# Substitutions in a Minibinder Against a Cupin Protein

The starting design was a helical minibinder of 91 residues, resting two helices and its C-terminal tail against a cupin domain-containing protein from Actinomycetota.

Target sequence: MHVSKADVPPTLPGFAARAVGDLPTLWEGFAKLVGVGLDITAFGVNIMDLPPDYATTPHDESETGQQELYVALRGAGAVVIDGERHRLDGEHLVAVDAGTGRVLSSGPEGLRVLCIGGVPGGVYERPAWTSDA

Starting binder: GPLDEVLEEAVREGKISEEEAEELREIYEDQINAKDYTPSELKDVEEQLRSAFRYAIRELEKYEKGEISEEELERVKRFLREFPKIPLHFV

Predicted structure:
């Protein structure tokens, strides 16, 4: 004789899937908010569409403590560190520690770059600017 | 300043009109005056805007050649108006 267990846990989908074109965006599509659009809270992830021959200003992630990985999805460019160019394209990856200054630049065809970040041994917190979408 | 030289050169080379250059100049002035930047911040903002404006000049040239639509060009101009954040973080 067995007692029936009537409790049914809530159904959860357990996944999210979206086309890049359906993601929330900022700055007329320059930033595509992957983490927001897919409800990813464990690490930071966004796509940036750098126009041709574009360069960001130098920055680092000392205040967030984030280590970051850059993956070219389309086009090509570089991550510039201490004045040296490190290729970023379909066959070349660049990872950057929080305290290291970097510039991202795009080549003549532009660069769609997947940017991934997290805190080694710590917790990622979504930055406030992502709520502007 | 140095961005004025970029715009004047683009006009001289026939890539954009004087009217287009003036519109871009007005957007630039609005962006550098958007808040009280320190001298160091202003240098970074101006460098960022120089890159964005070179891109915009190329798109204007494509528009004049019929390679992009008026809607696509207006999107570039809206991007220029919205893009003052320095430093630009990605994650």
């Amino acid at each position: 004789m067995h007692v029936s267990k009537a409790d049914v846990p809530p159904t959860l989908p357990g996944f999210a899937a979206r086309a890049v074109g359906d993601l929330p965006t900022l700055w007329e599509g320059f930033a595509k908010l992957v983490g927001v659009g897919l409800d990813i809270t464990a690490f930071g992830v966004n796509i940036m569409d750098l126009p041709p021959d574009y360069a960001t200003t130098p920055h680092d992630e000392s205040e967030t403590g984030q280590q970051e990985l850059y993956v070219a999805l389309r086009g090509a460019g570089a991550v510039v560190i201490d004045g040296e160019r490190h290729r970023l394209d379909g066959e070349h990856l660049v990872a950057v520690d929080a305290g290291t200054g970097r510039v991202l630049s795009s080549g003549p065809e532009g660069l769609r770059v997947l940017c991934i970040g997290g805190v080694p041994g710590g917790v990622y917190e979504r930055p406030a600017w992502t709520s502007d979408a | 300043g140095p961005l004025d030289e970029v715009l004047e050169e683009a006009v001289r080379e026939g890539k954009i009109s004087e009217e287009e250059a003036e519109e871009l100049r007005e957007i630039y002035e609005d962006q550098i005056n958007a808040k009280d930047y320190t001298p160091s911040e202003l240098k970074d903002v101006e460098e960022q805007l120089r890159s964005a404006f070179r891109y915009a000049i190329r798109e204007l040239e494509k528009y004049e050649k019929g390679e992009i639509s008026e809607e696509e060009l207006e999107r570039v101009k809206r991007f220029l108006r919205e893009f003052p954040k320095i430093p630009l973080h990605f994650v």

Binder helix 3 lay along the target loop from Pro51 to Thr57, while helix 4 faced the target's Trp27, Glu28 and Phe30. The tail passed target His59 and set its own Phe90 and Val91 against the target's strands. All structures and changes in binding described here were computed, and none was checked by experiment.

## Round 1: R75M

R75M was predicted to diminish binding. Arg75, in binder helix 4, had rested against target Glu28, and methionine removed a positive charge beside that acid. The variant could not be placed reliably, leaving this explanation tentative, and the starting design remained the baseline.

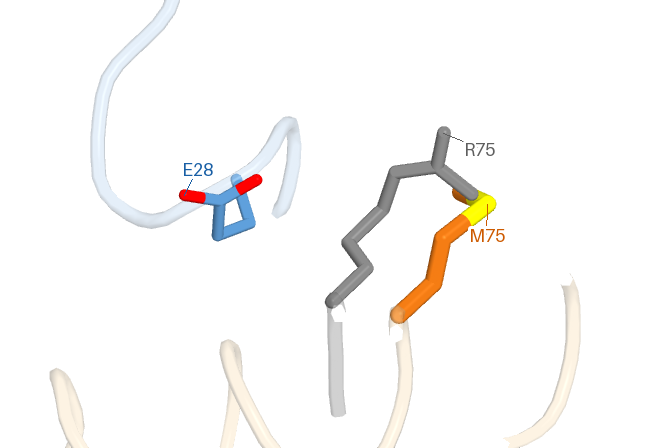
R75M beside target Glu28, with the old side chain gray, the new one orange and target residues blue. Only one of the repeated predictions is pictured each time, with dashes for its possible hydrogen bonds; some don't hold up in repeat predictions, and the text doesn't count them.

## Round 2: F83Q

With F83Q, computed binding went up. In helix 4, Phe83 had touched the target's Trp27, Phe30 and Tyr54; glutamine instead hydrogen-bonded to Tyr54, whose hydroxyl can suit a polar partner. Binder Ser51 also gained a hydrogen bond to the backbone of target Ala55, so some benefit may have been indirect. This variant became the baseline.

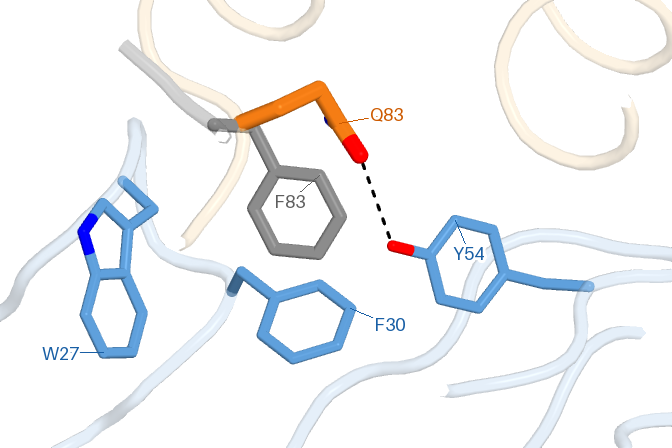
F83Q with target Trp27, Phe30 and Tyr54.

## Round 3: D44Y and R78L

Predicted binding was far weaker with D44Y and R78L, and both were dropped. Binder Asp44 had met target Thr57 and Pro58, while binder Arg78 had formed a salt bridge with target Glu28. Leucine cannot make that bridge, but with paired substitutions and no dependable structure, neither could be singled out.

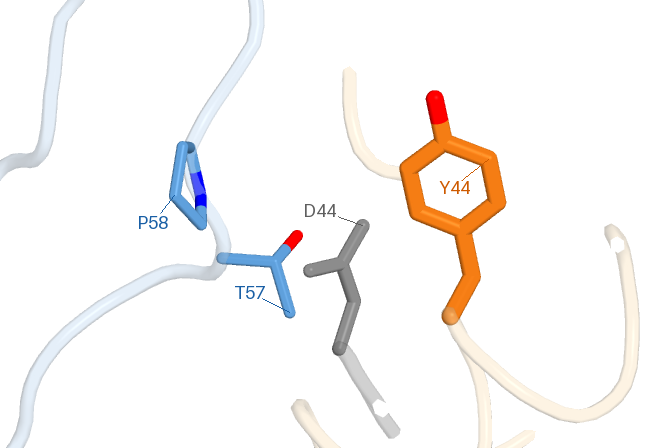
D44Y with target Thr57 and Pro58.

## Round 4: Y55L and R75E

Y55L with R75E had a strongly negative predicted effect, so the baseline stood. Helix 3 lost the aromatic ring that had lain against target Pro51 and Pro52, and helix 4 gained an acid where Arg75 had grazed target Glu28. Poorer packing and repulsion were both plausible, although the variant's placement was uncertain.

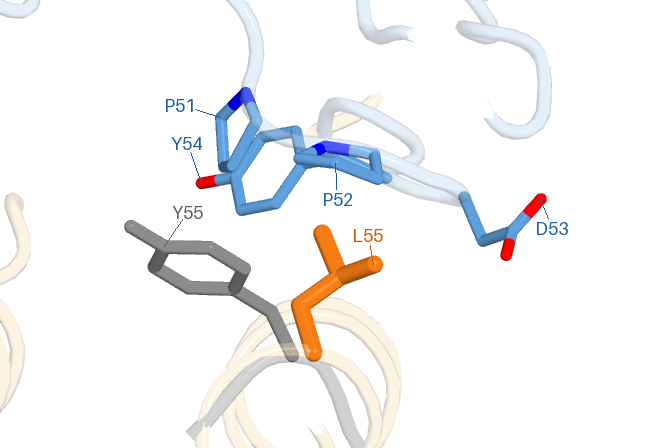
Y55L, with the variant overlaid on the earlier design's pose, beside target Pro51 through Tyr54.

## Round 5: L88P and H89G

Together, L88P and H89G were predicted to boost binding, and both were kept. In the tail, Pro88 preserved a backbone hydrogen bond to target His59 but gave up leucine's packing on target Trp27, Phe30 and Thr56. Gly89 lost histidine's hydrogen bond to target Glu61, while binder Ile86 took over contact with the two aromatic rings. A rigid proline beside a flexible glycine may have helped the tail settle differently.

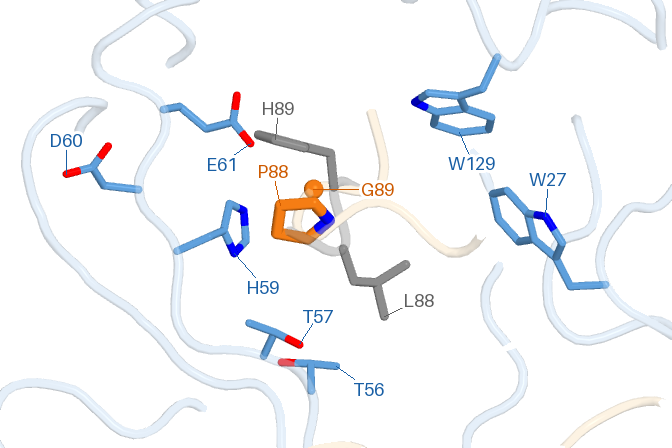
L88P and H89G with target residues including Trp27, His59 and Glu61.

## Round 6: Q48N

Computed binding went down sharply with Q48N, which was set aside. Gln48, in helix 3, had hydrogen-bonded to target Tyr54 and Thr57. Asparagine instead bonded to the target backbone at Ala55 and merely leaned on Thr57. In this background, the shorter amide apparently could not maintain the earlier bonds.

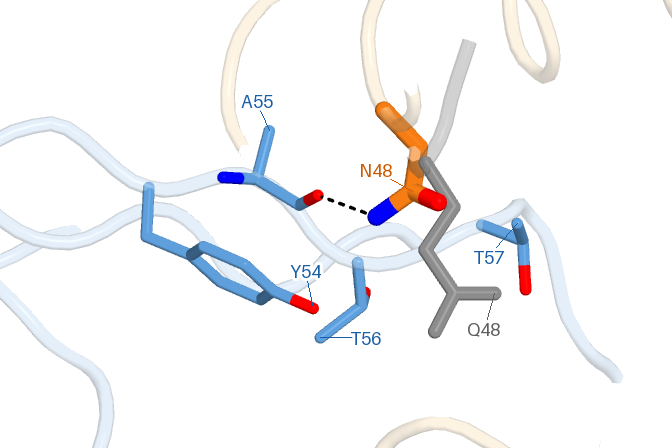
Q48N with target Tyr54, Ala55, Thr56 and Thr57.

## Round 7: R75L, R78E and P88F

The variant carrying R75L, R78E and P88F was predicted to bind much more weakly and was discarded. It lost both arginines facing target Glu28, one to a potentially repulsive acid, along with the proline against target His59. No trustworthy arrangement emerged to show which loss mattered.

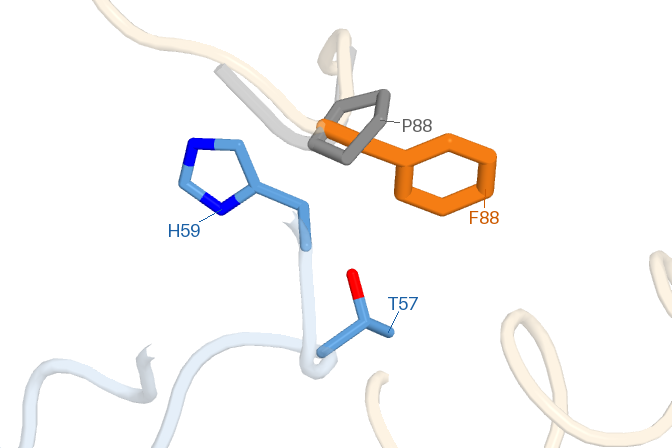
P88F with target Thr57 and His59.

## Round 8: Q31N, Q48N and E82Q

Predicted binding was stronger with Q31N, Q48N and E82Q, and all three entered the baseline. Binder position 31, in helix 2, had no persistent target contact before or after. Binder Asn48 now hydrogen-bonded to target Tyr54 as well as the Ala55 backbone. In helix 4, Gln82 stayed against target Trp27 while removing a negative charge near target Glu28. Relief of that repulsion might explain the contrast with Q48N alone, but E82Q was never tested by itself.

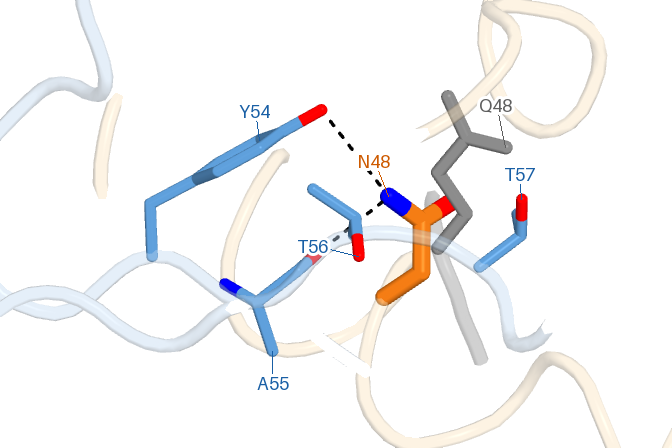
Q48N in the triple variant, with target Tyr54 through Thr57.

## Round 9: S51G

S51G left computed binding essentially unchanged. Ser51, in helix 3, had touched target Tyr54 and hydrogen-bonded to the Ala55 backbone, whereas glycine only brushed the loop. A restored salt bridge from binder Arg58 to target Asp53 may have helped compensate. The baseline kept serine.

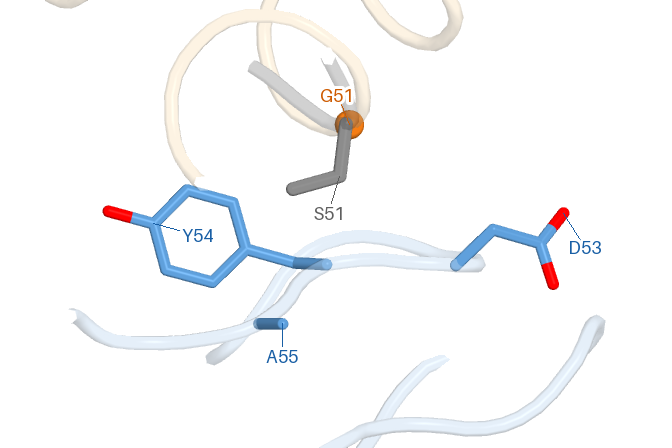
S51G with target Asp53, Tyr54 and Ala55.

## Round 10: K85E

The predicted effect of K85E was positive, and it was carried forward. Lys85, in helix 4, had held no lasting contact in the baseline, and glutamate only skimmed target Trp27, so local contacts explained little. Elsewhere, binder Arg58 regained its salt bridge to target Asp53 and binder Tyr55 returned to target Pro52, though both had also happened with S51G.

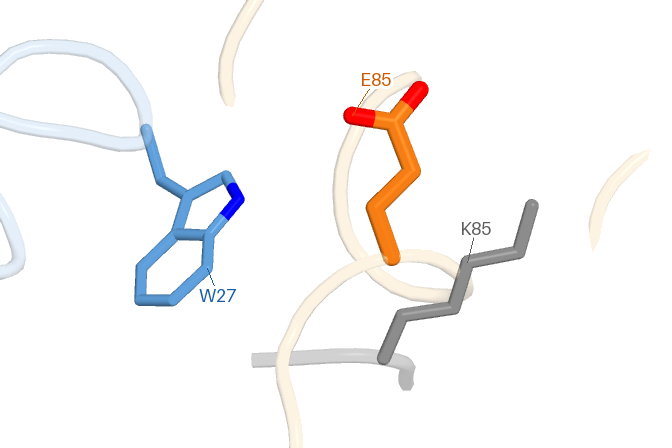
K85E beside target Trp27, with the old binder overlaid on the new pose.

## Round 11: N48L

N48L was predicted to diminish binding, so asparagine stayed. Leucine lay against target Tyr54, Thr56 and Thr57 but could not reproduce the amide's hydrogen bonds to Tyr54 and the Ala55 backbone. Nonpolar contact seemed an inadequate replacement along this loop.

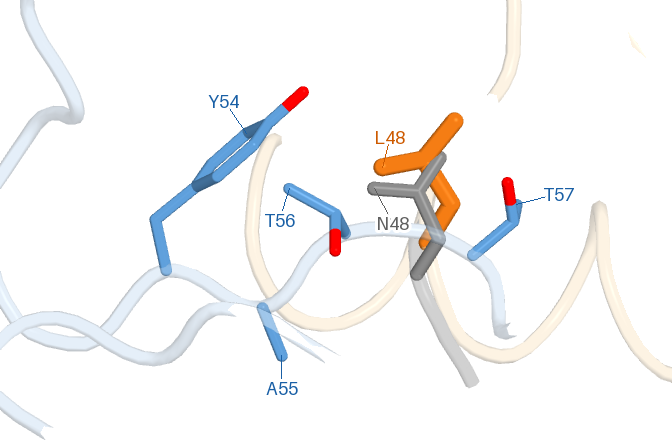
N48L with target Tyr54, Ala55, Thr56 and Thr57.

## Round 12: F79M

After F79M, computed binding went down steeply. Phe79, in helix 4, had spanned target Glu28, Phe30 and Tyr54, while methionine reached only Glu28. A flexible chain probably could not replace a broad ring against those aromatic neighbors, and phenylalanine was retained.

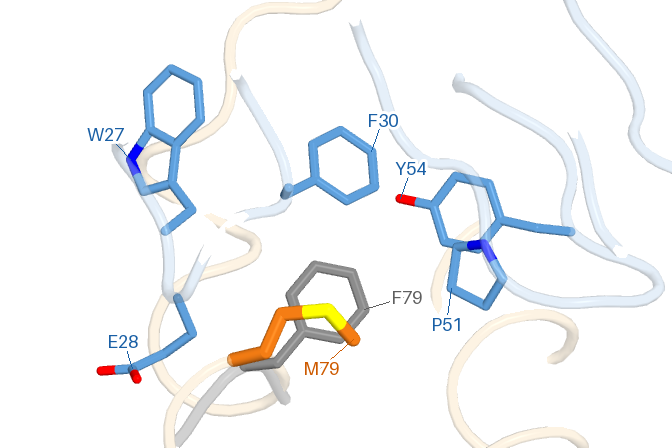
F79M with target residues including Glu28, Phe30 and Tyr54.

## Round 13: R78L and F79D

Combining R78L and F79D made predicted binding far weaker, and neither was kept. The pair removed the arginine bridging to target Glu28 and put an acid where a ring had met target Phe30 and Tyr54. Either could have been costly, but the modelled complex was too uncertain to reveal new contacts.

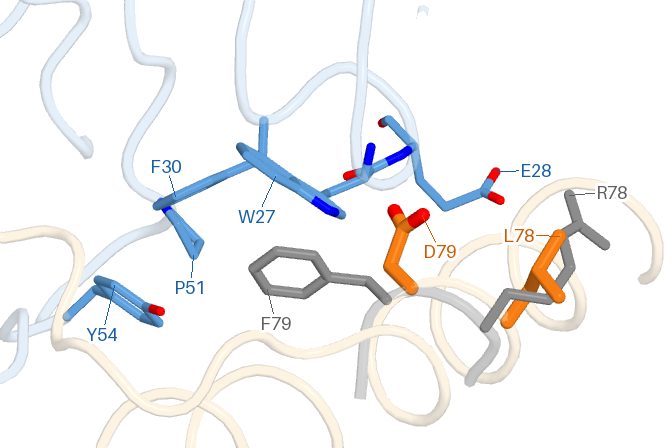
R78L and F79D, with the variant overlaid on the earlier design's pose, near target Glu28, Phe30 and Tyr54.

## Round 14: D44T and V91I

D44T and V91I were predicted to diminish binding greatly, leaving the baseline in place. Binder Thr44 touched target Pro58, as aspartate had. At the binder's tip, Ile91 kept valine's packing partners, including target Gly44 and Cys115, but its backbone hydrogen bond moved from target Gln66 to Tyr124. The extra bulk may have shifted the tail, though the contacts did not clearly explain so large a loss.

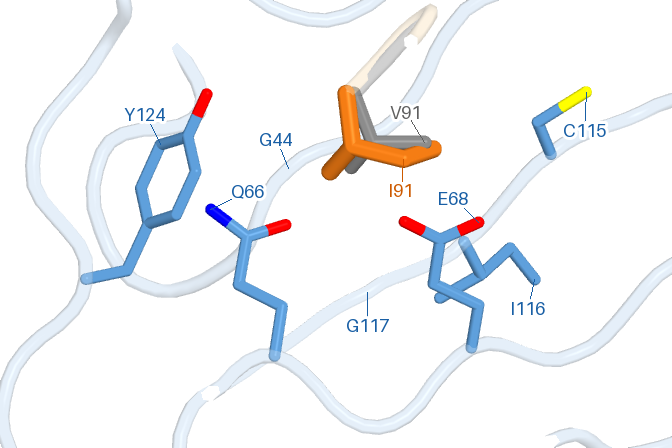
V91I with target residues including Gly44, Gln66, Cys115 and Tyr124.

## Round 15: D44K and Q82K

The predicted effect of D44K with Q82K was neutral, and the pair was not adopted. Binder Lys82 replaced a hydrogen bond to target Glu28 with a salt bridge. Meanwhile, binder Lys44 scarcely reached target Pro58, and binder Arg58 lost its bridge to target Asp53. Gains and losses may have cancelled.

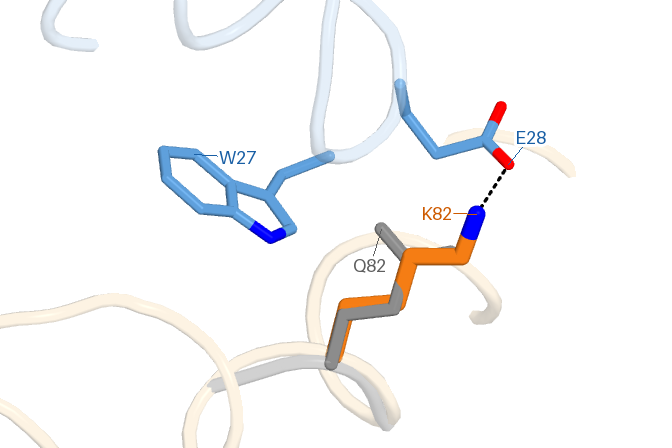
Q82K with target Trp27 and Glu28.

## Round 16: I86V

The I86V variant was predicted to bind more weakly, so the tail kept isoleucine. Both side chains touched target Trp27 and Phe30. With the partners unchanged, one possible reason was that valine, a carbon smaller, covered the rings less fully.

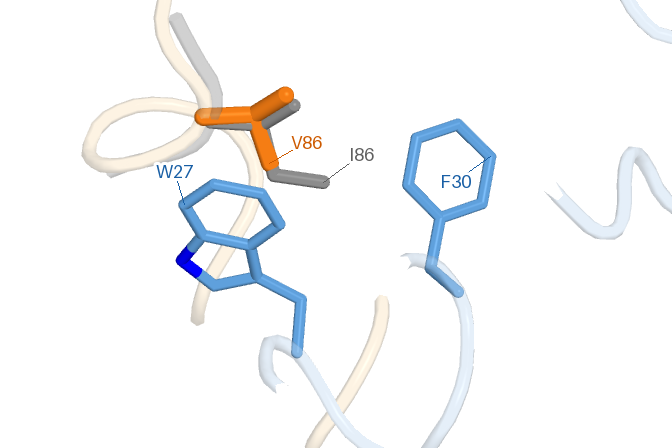
I86V with target Trp27 and Phe30.

## Round 17: V45N

Predicted binding was much weaker with V45N, which was rejected. Asparagine rested on target Thr57, which valine had only grazed, but other helix 3 residues lost packing against target Pro52, Tyr54 and Pro58. The closer local contact may have come at the expense of the whole helix's fit.

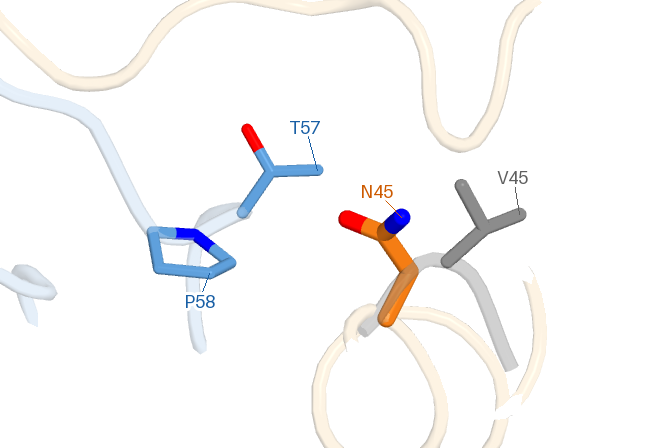
V45N with target Thr57 and Pro58.

## The final design

The best design was the baseline from round 10, carrying Q31N, Q48N, E82Q, F83Q, K85E, L88P and H89G. It was predicted to bind far more tightly than the start, with a confidently modelled interface.

Final binder: GPLDEVLEEAVREGKISEEEAEELREIYEDNINAKDYTPSELKDVEENLRSAFRYAIRELEKYEKGEISEEELERVKRFLRQQPEIPPGFV

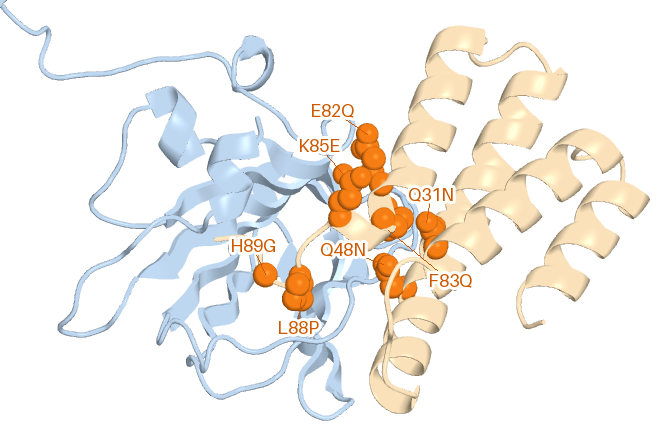
The final complex, with the target pale blue, the binder pale orange and side chains that differ from the start as orange spheres.

## What this target wants from a binder

Around the target's Trp27, Phe30 and Tyr54, the predictions favored an aromatic ring at binder position 79, isoleucine over valine at 86, and a hydrogen-bonding glutamine at 83. Near target Glu28, they favored keeping binder Arg75 and Arg78 and, less certainly, avoiding an acid at 82. Glutamate was preferred to lysine at binder position 85, for unclear reasons.

Along the target loop from Pro51 to Pro58, the preferred binder offered Val45, Tyr55 and an amide at 48, whose best length may depend on other substitutions. Binder position 51 tolerated glycine. In the tail, the predictions favored Pro88 and Gly89 as a pair, with Phe90 and Val91 seated on the target's strands.

The predictions argued against removing the binder's ring at 79, stripping the arginines from helix 4, or placing leucine at 48 or asparagine at 45. Even the modest-looking pair D44T and V91I carried a large predicted cost.